Nanobody edits against a bdelloid ubiquitin-like domain

The binder covers one side of a helix and the neighboring strands of a ubiquitin-like domain-containing protein from Bdelloidea. This surface combines hydrophobic side chains with exposed backbone and charged residues, several of them lysines. All structures here are computed, and each outcome reflects a prediction about the interface, not a measured affinity.

Target sequence: MVKVWVQCDKNTSEKIKIGPDSDIDDLKQKIFGKADKGKYQATYKGHVLRPSAKVPQDTTDETSIIFSKIGDGPTPGL

Starting nanobody: QVQLVESGGGLVQAGGSLRLSCTASGYDDTFNAMAWYRQAPGKERELVAAINILHQTKYADSVKGRFTISRDNTKNTVSLQMDSLKPEDTAVYYCNAHEYNFGYGEDEDFWGQGTQVTVSS

Predicted complex (target, then binder):
């Protein structure tokens, strides 16, 4: 298990445990559940992470994986 | 080891309000998933509300607009504000905390002892 810093939008970051070989899909499922994981996009250091990407191992409370609900952000998605 | 302790249950008239609280102790980290379930006599236990570490919430349809779940991640505390209570809300309410580990260890599932909520007509 490793600890990863996560946040939703510009809210407070939180630290969560996950397996060391987990991908972003696993992380989404842990946080949001199977039914809702597809509703969120993950961004890290300004880059969108696809679901199959490995969870970054170098997160901090100041540099976390940011989740945003698709379609609720300032720029609507298609 | 890990203990979840509920409080705030009791007897209330229909239309009244109660606030349930649950504090987890003996766990070093912040739980990801915390929830309230309820079970009325002769019925199956049902989810009432859930909240994740990022404060995203879900509600049973029967309580939407009347109940509000919230949490304090620094205290591992989850609360349920219950407004506009109805007799059909009468049940034992259980606090739940769950850690799903995706095969990187055993999943963890913790339950409180339950607190009775009784709503009279």
């Amino acid at each position: 298990m490793v600890k990863v810093w996560v946040q939703c939008d510009k809210n407070t970051s939180e630290k969560i445990k996950i397996g060391p070989d987990s991908d972003i899909d696993d992380l989404k499922q842990k946080i949001f559940g199977k039914a809702d994981k597809g509703k969120y996009q993950a961004t890290y250091k300004g880059h969108v992470l696809r679901p199959s990407a490995k969870v970054p191992q170098d997160t901090t409370d100041e540099t976390s994986i940011i989740f945003s609900k698709i379609g609720d952000g300032p720029t609507p998605g298609l | 080891q890990v203990q979840l302790v509920e409080s705030g249950g009791g007897l209330v008239q229909a239309g009244g309000s109660l606030r349930l609280s649950c504090t987890a102790s003996g766990y070093d980290d912040t739980f990801n998933a915390m929830a309230w379930y309820r079970q009325a006599p002769g019925k199956e236990r049902e989810l009432v509300a859930a909240i994740n570490i990022l404060h995203q919430t879900k509600y049973a349809d029967s309580v939407k607009g009347r109940f509000t779940i919230s949490r304090d991640n620094t205290k591992n505390t989850v609360s349920l504000q219950m407004d506009s209570l109805k007799p059909e809300d009468t049940a034992v309410y259980y606090c739940n905390a769950h850690e799903y580990n995706f095969g990187y260890g055993e999943d963890e599932d913790f339950w409180g002892q339950g607190t009775q909520v009784t709503v009279s007509s």

Numbering runs sequentially along each chain, without an antibody scheme. At the start, the binder's CDR1 lies by target Lys17, CDR2 covers the patch around target Val6 and Ile31, and CDR3 rests against the helix near target Lys30. Each variant is built on, and compared with, the incumbent, meaning the best design so far.

Variant 1. N52M is predicted to bind worse than the starting design. Asn52 in CDR2 hydrogen-bonds to the backbone of target Ile31, whereas methionine leans against target Phe32. Binder Asp29, Asn32 and Ile53 also lose their respective contacts with target Lys3, Ile16 and Glu14. The new hydrophobic contact apparently cannot offset these combined losses, and the edit is dropped.

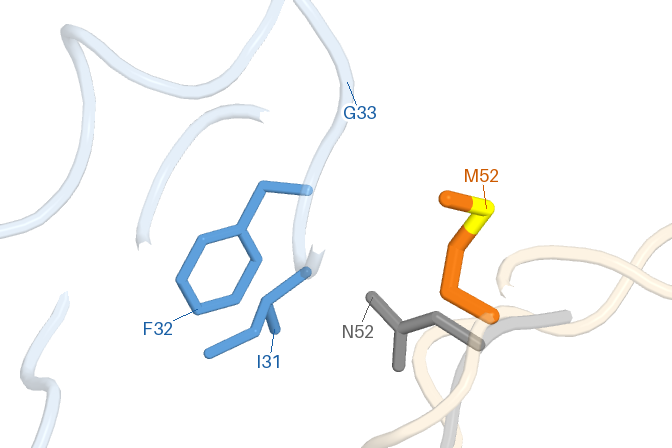
N52M beside target Ile31, Phe32 and Gly33, with the old side chain gray, the new one orange and target residues blue. Each close-up shows one of several predicted models, with close polar atoms joined by dashes; a bond that most other predictions lack is treated as absent in the text.

Variant 2. D29F underperforms the starting design by a wide margin in silico. Asp29 in CDR1 forms salt bridges with target Lys3 and Lys17, which phenylalanine cannot do. A bulky nonpolar ring plausibly suits this polar spot poorly, though the variant has no reliable placement to inspect. Asp29 stays.

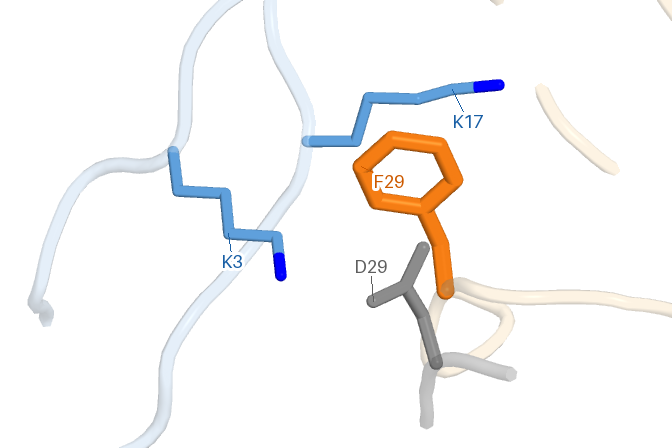
D29F with target Lys3 and Lys17.

Variant 3. With L54F/K58Y/Y104W, predicted binding is far worse, and the starting design remains the incumbent. In CDR2, Leu54 nestles among target Val6, Gln7, Cys8, Glu14 and Ile31, and Lys58 pairs with target Asp36. Tyr104 in CDR3 touches target Met1, Gly19 and Pro20. The edits add aromatic bulk and remove a charge, but the resulting complex is too uncertain to blame any one of them.

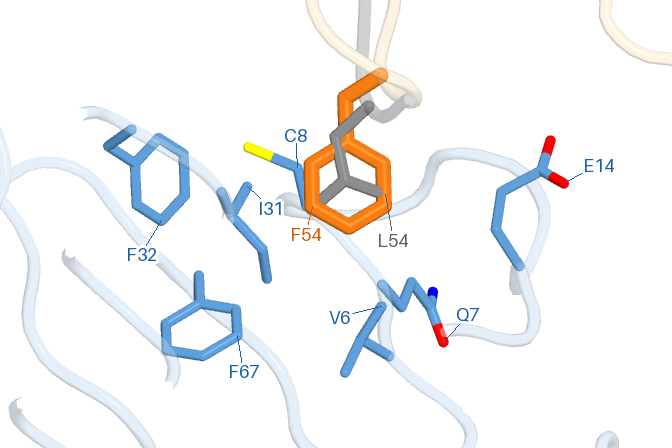
L54F among target Val6, Cys8, Ile31, Phe32 and Phe67.

Variant 4. D29N/Y104E/D109N outperforms the starting design in silico and becomes the incumbent. Binder Asn29 gives up the aspartate's salt bridges but stays against target Lys17 and hydrogen-bonds to its backbone. In CDR3, Glu104 loses the tyrosine's contacts, and position 109 has no lasting contact before or after. The binder also shifts: its Thr30 backbone bonds to target Lys30, and its Ile53 moves from target Glu14 to Lys30 and Ile31. Binder Asn32 leaves target Ile16, and Asn52 loses its backbone partner. The new bond at position 29 is a plausible contributor, but this variant cannot separate the edits.

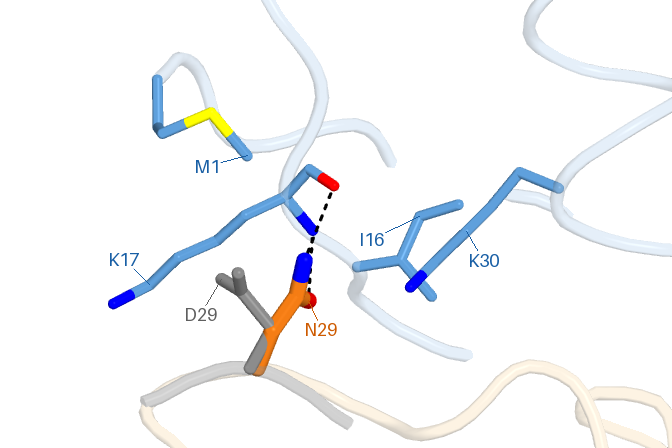
D29N near target Ile16, Lys17 and Lys30, with the old binder laid onto the new pose.

Variant 5. D28Q is predicted to bind far worse and is discarded. In the incumbent, Asp28 of CDR1 forms a salt bridge with target Lys17. Glutamine, longer and neutral, only grazes that lysine, suggesting that the charge pairing helps hold this loop in place.

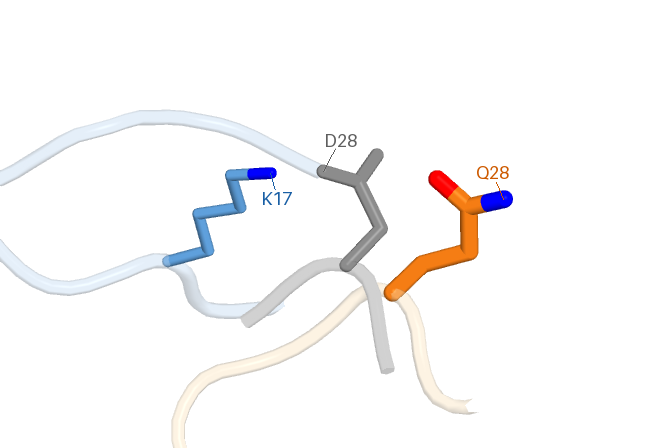
D28Q beside target Lys17.

Variant 6. In silico, D28E/N52G/Q56D greatly underperforms the incumbent, and none of its edits is kept. Beforehand, binder Asp28 pairs with target Lys17, Asn52 brushes target Ile31 and Phe32, and Gln56 hydrogen-bonds to target Tyr40. The variant cannot be placed reliably. Altered reach at 28, a looser backbone at 52 and a shorter, charged side chain at 56 could each contribute.

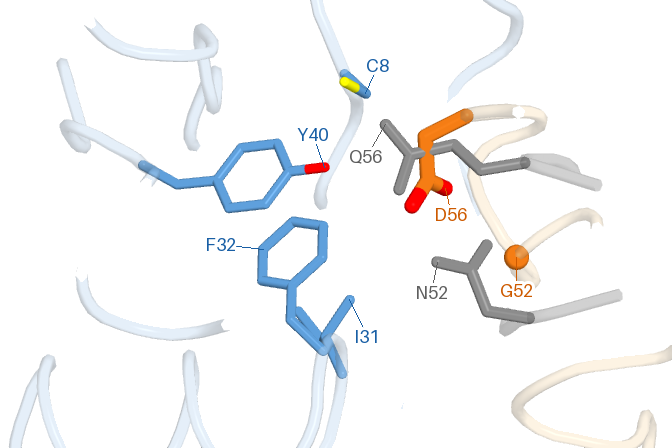
Q56D and N52G with target Cys8, Ile31, Phe32 and Tyr40.

Variant 7. F102L is predicted to bind worse, so the incumbent stands. Phe102 in CDR3 lies across Asp26, Gln29 and Lys30 of the target helix. Leucine keeps Asp26 and Lys30 but misses Gln29, and binder Glu99 stops resting against Lys30. In this setting, the smaller side chain seems to cover too little of the helix.

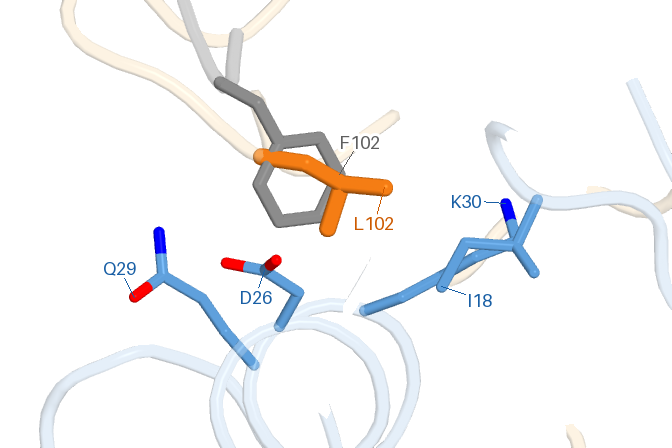
F102L with target Ile18, Asp26, Gln29 and Lys30.

Variant 8. N32S is predicted to bind better and is carried forward. Asn32 in CDR1 hydrogen-bonds to the backbone of target Lys30 and Ile31, while serine keeps only the bond to Lys30. The gains appear in CDR3, where Tyr100 settles against target Lys30 and Phe32, and the Asn101 backbone bonds to target Gln29. A smaller polar residue at 32 may let that neighboring loop approach the helix more closely.

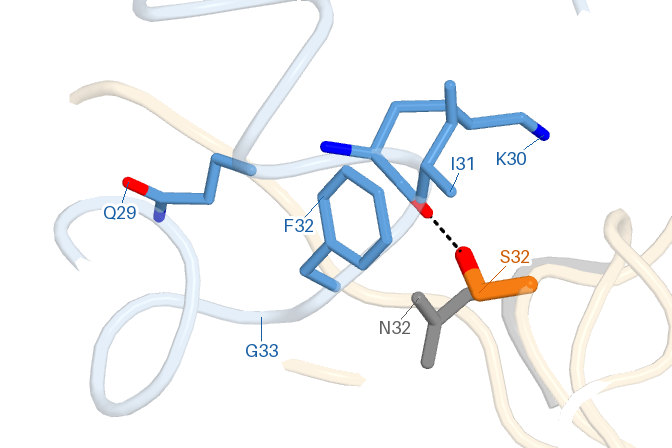
N32S alongside target Gln29, Lys30, Ile31 and Phe32.

Variant 9. T30H/N52I/L54I underperforms heavily in silico and is set aside. In the incumbent, Thr30 bonds through its backbone to target Lys30, Asn52 makes only glancing contact, and Leu54 sits among target Val6, Gln7, Cys8, Ile31 and Phe32. Isoleucine branches close to the backbone and might distort CDR2, but without a dependable model of the complex, the histidine in CDR1 is also a candidate.

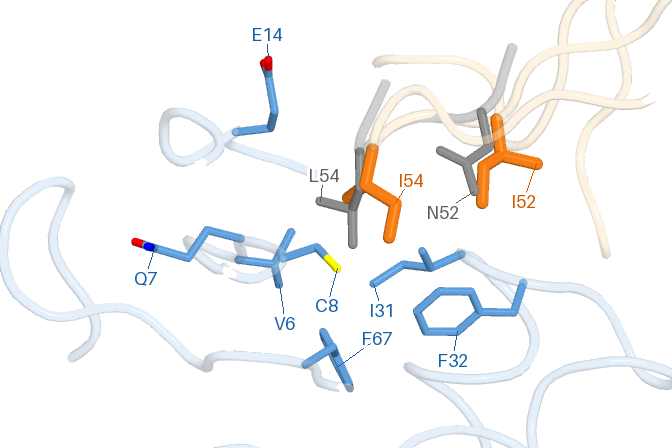
L54I and N52I near target Val6, Cys8, Ile31 and Phe32.

Variant 10. For S32I, predicted binding is far worse, and serine stays. Isoleucine replaces the hydrogen bond to the target Lys30 backbone with nonpolar contact against Ile16, Lys30 and Ile31. CDR2 gains contacts with target Glu14, Ile31 and Phe32, but binder Asp28 and Asn29 both lose their hold on target Lys17. The added bulk probably pries CDR1 off the strand, at a cost the extra packing does not repay.

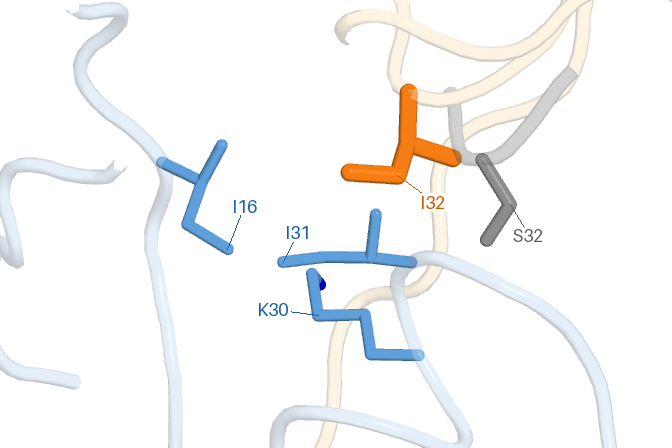
S32I with target Ile16, Lys30 and Ile31.

Variant 11. H55K performs about the same as the incumbent in silico and is not adopted. His55 in CDR2 lies against target Glu14 and hydrogen-bonds to it. Lysine keeps the packing and forms a salt bridge instead. The charge pair may offer little net gain because both partners must shed water to form it.

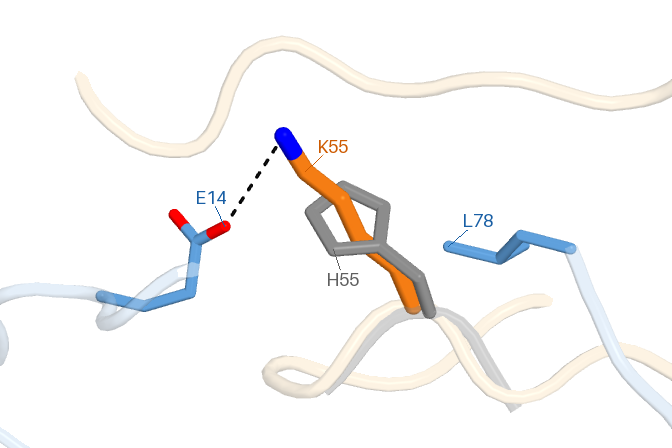
H55K with target Glu14 and Leu78.

Variant 12. N52F/L54I/F102K is predicted to bind worse, leaving the incumbent unchanged. Binder Phe52 finds no stable partner, and Ile54 keeps most of the leucine's patch but loses target Val6. Lys102 gives up the phenylalanine's contacts with target Ile18, Asp26, Gln29 and Lys30. Thinner packing in both CDR2 and CDR3 is a likely explanation, though each edit's share is unknown.

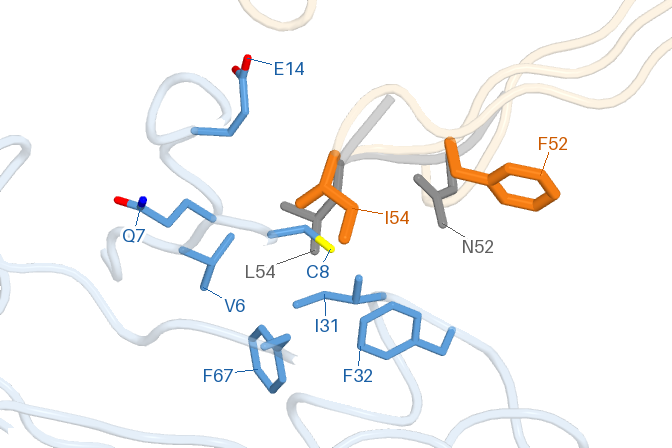
L54I and N52F near target Val6, Cys8, Ile31 and Phe32.

Variant 13. N29D, which restores the starting residue, underperforms by a large margin in silico and is dropped. Binder Asn29 lies against target Lys17 and bonds to its backbone, whereas aspartate turns to form a salt bridge with target Lys30. The binder's Asp28 backbone gains a bond to Lys17, but its Glu99 loses packing against Lys30. This isolates the value of Asn29 in the incumbent, perhaps because an amide can donate a hydrogen bond and a carboxylate cannot.

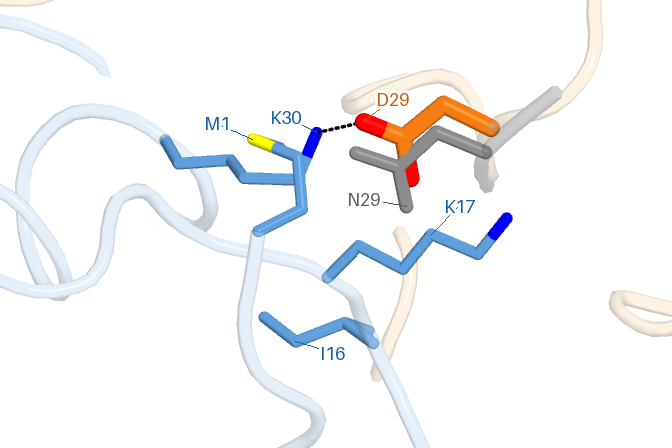
N29D with target Met1, Ile16, Lys17 and Lys30.

Variant 14. N29G is predicted to bind far worse, so Asn29 remains. Glycine loses the bond to the target Lys17 backbone and only skims Met1 and Lys17. Binder Thr30 picks up target Ile16, while Glu99 and Phe102 lose packing against target Lys30 and Ile18, respectively. Being uncharged appears insufficient at 29, which points to a role for the amide itself.

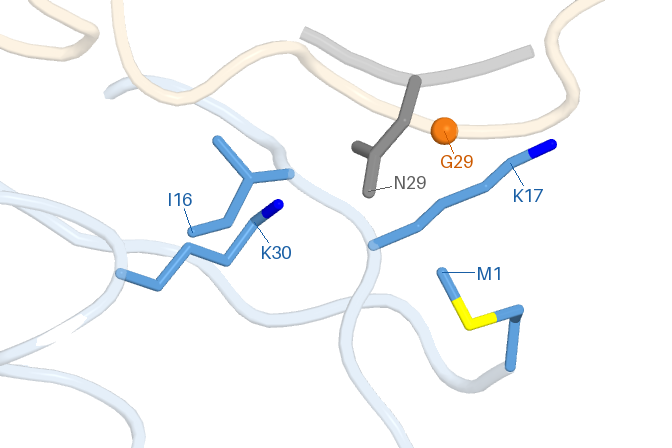
N29G with target Met1, Ile16, Lys17 and Lys30.

Variant 15. N52D/I53T/L54Q sharply underperforms in silico and is not kept. In the incumbent, Asn52 is peripheral, but Ile53 touches target Ile16, Lys30 and Ile31, and Leu54 fills the patch between strand and helix. The variant yields no trustworthy arrangement. Making the CDR2 tip more polar probably undermines its fit to this hydrophobic surface, although no single edit is isolated.

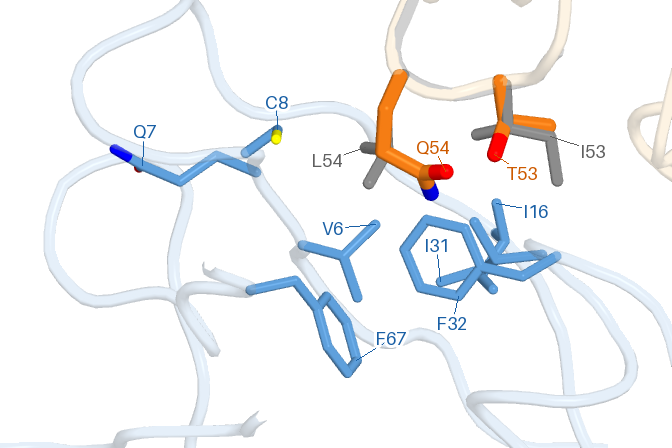
L54Q and I53T near target Val6, Ile16, Ile31 and Phe32, with the variant laid onto the earlier design's pose.

Variant 16. With D28N, the nanobody is predicted to bind worse, and Asp28 is retained. The salt bridge to target Lys17 gives way to a hydrogen bond from the binder's backbone. Because asparagine nearly matches aspartate in shape, the lost charge is the likely cause, consistent with the larger drop for glutamine.

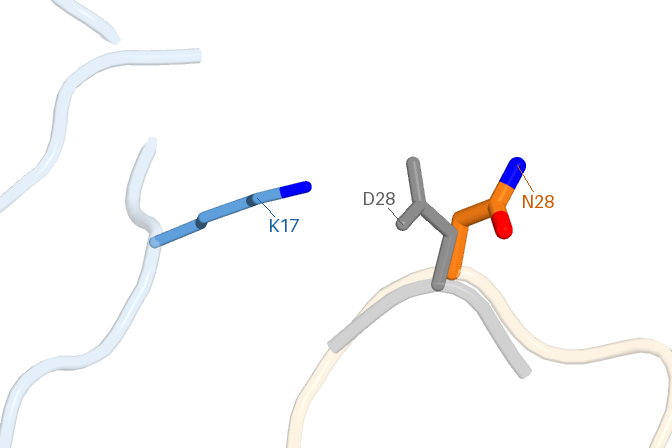
D28N beside target Lys17.

Variant 17. F102L, now alongside Ser32, outperforms the incumbent in silico and replaces it. Leucine touches target Ile18, Asp26, Gln29 and Lys30, just as phenylalanine does, so the contacts alone do not explain the gain. Variant 7 differs from this one only in having Asn32, and there leucine reaches neither Ile18 nor Gln29. Ser32 may seat CDR3 so that the smaller side chain can span the whole patch.

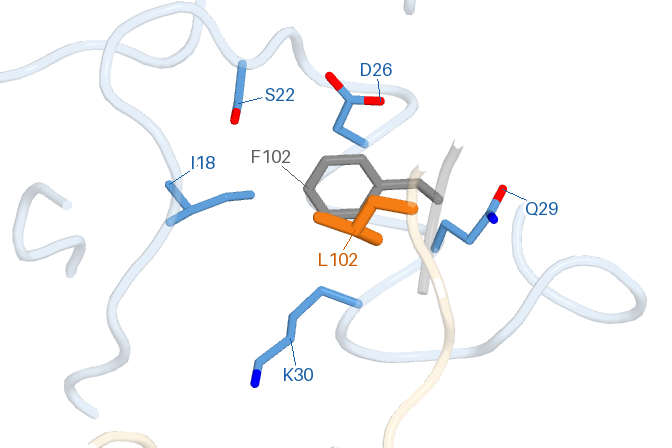
F102L with target Ile18, Ser22, Asp26, Gln29 and Lys30.

The best design overall is variant 17, which carries D29N/N32S/F102L/Y104E/D109N. It is predicted to bind far better than the starting nanobody, and its interface is modelled with confidence.

Final nanobody: QVQLVESGGGLVQAGGSLRLSCTASGYDNTFSAMAWYRQAPGKERELVAAINILHQTKYADSVKGRFTISRDNTKNTVSLQMDSLKPEDTAVYYCNAHEYNLGEGEDENFWGQGTQVTVSS

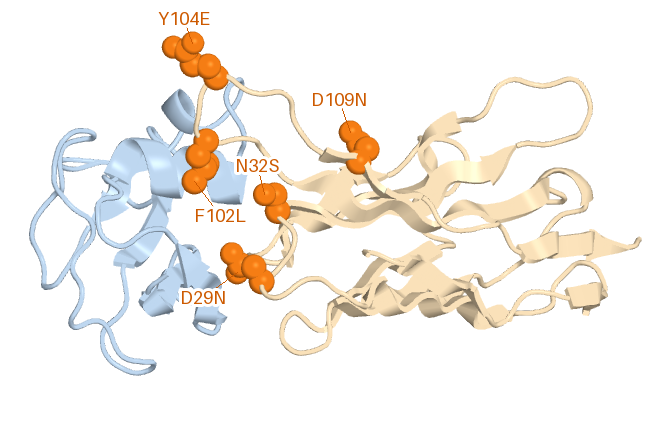
The whole final complex, with the target pale blue, the binder pale orange and side chains that differ from the start shown as orange spheres.

Against this target, the predictions favor a CDR1 of short polar side chains that engage exposed backbone: Asn29 at target Lys17 and Ser32 at target Lys30. They also prefer Asp28 to either neutral amide, apparently for its charge pairing with Lys17, although that pairing is not among the final model's main contacts.

In CDR2, the favored designs keep aliphatic Ile53 and Leu54 on the hydrophobic surface formed by target Val6, Cys8, Ile16, Ile31 and Phe32. Polar contacts border it: binder His55 and framework Asn73 bond to target Glu14, and binder Gln56 to target Tyr40. Lysine serves about as well as histidine at 55. In CDR3, Glu99 pairs with target Lys30, Tyr100 and Asn101 lie along the helix, and position 102 favors a hydrophobic residue, phenylalanine with Asn32 but leucine with Ser32. Glu104 and Asn109 are never tested alone, so their value is unknown.

The predictions disfavor replacing binder Asn29, neutralizing Asp28, or putting isoleucine at 32 or methionine at 52. Every combination that replaces Leu54 also fares worse. Extra packing or a new salt bridge does not improve predicted binding when it costs CDR1 its hold on target Lys17.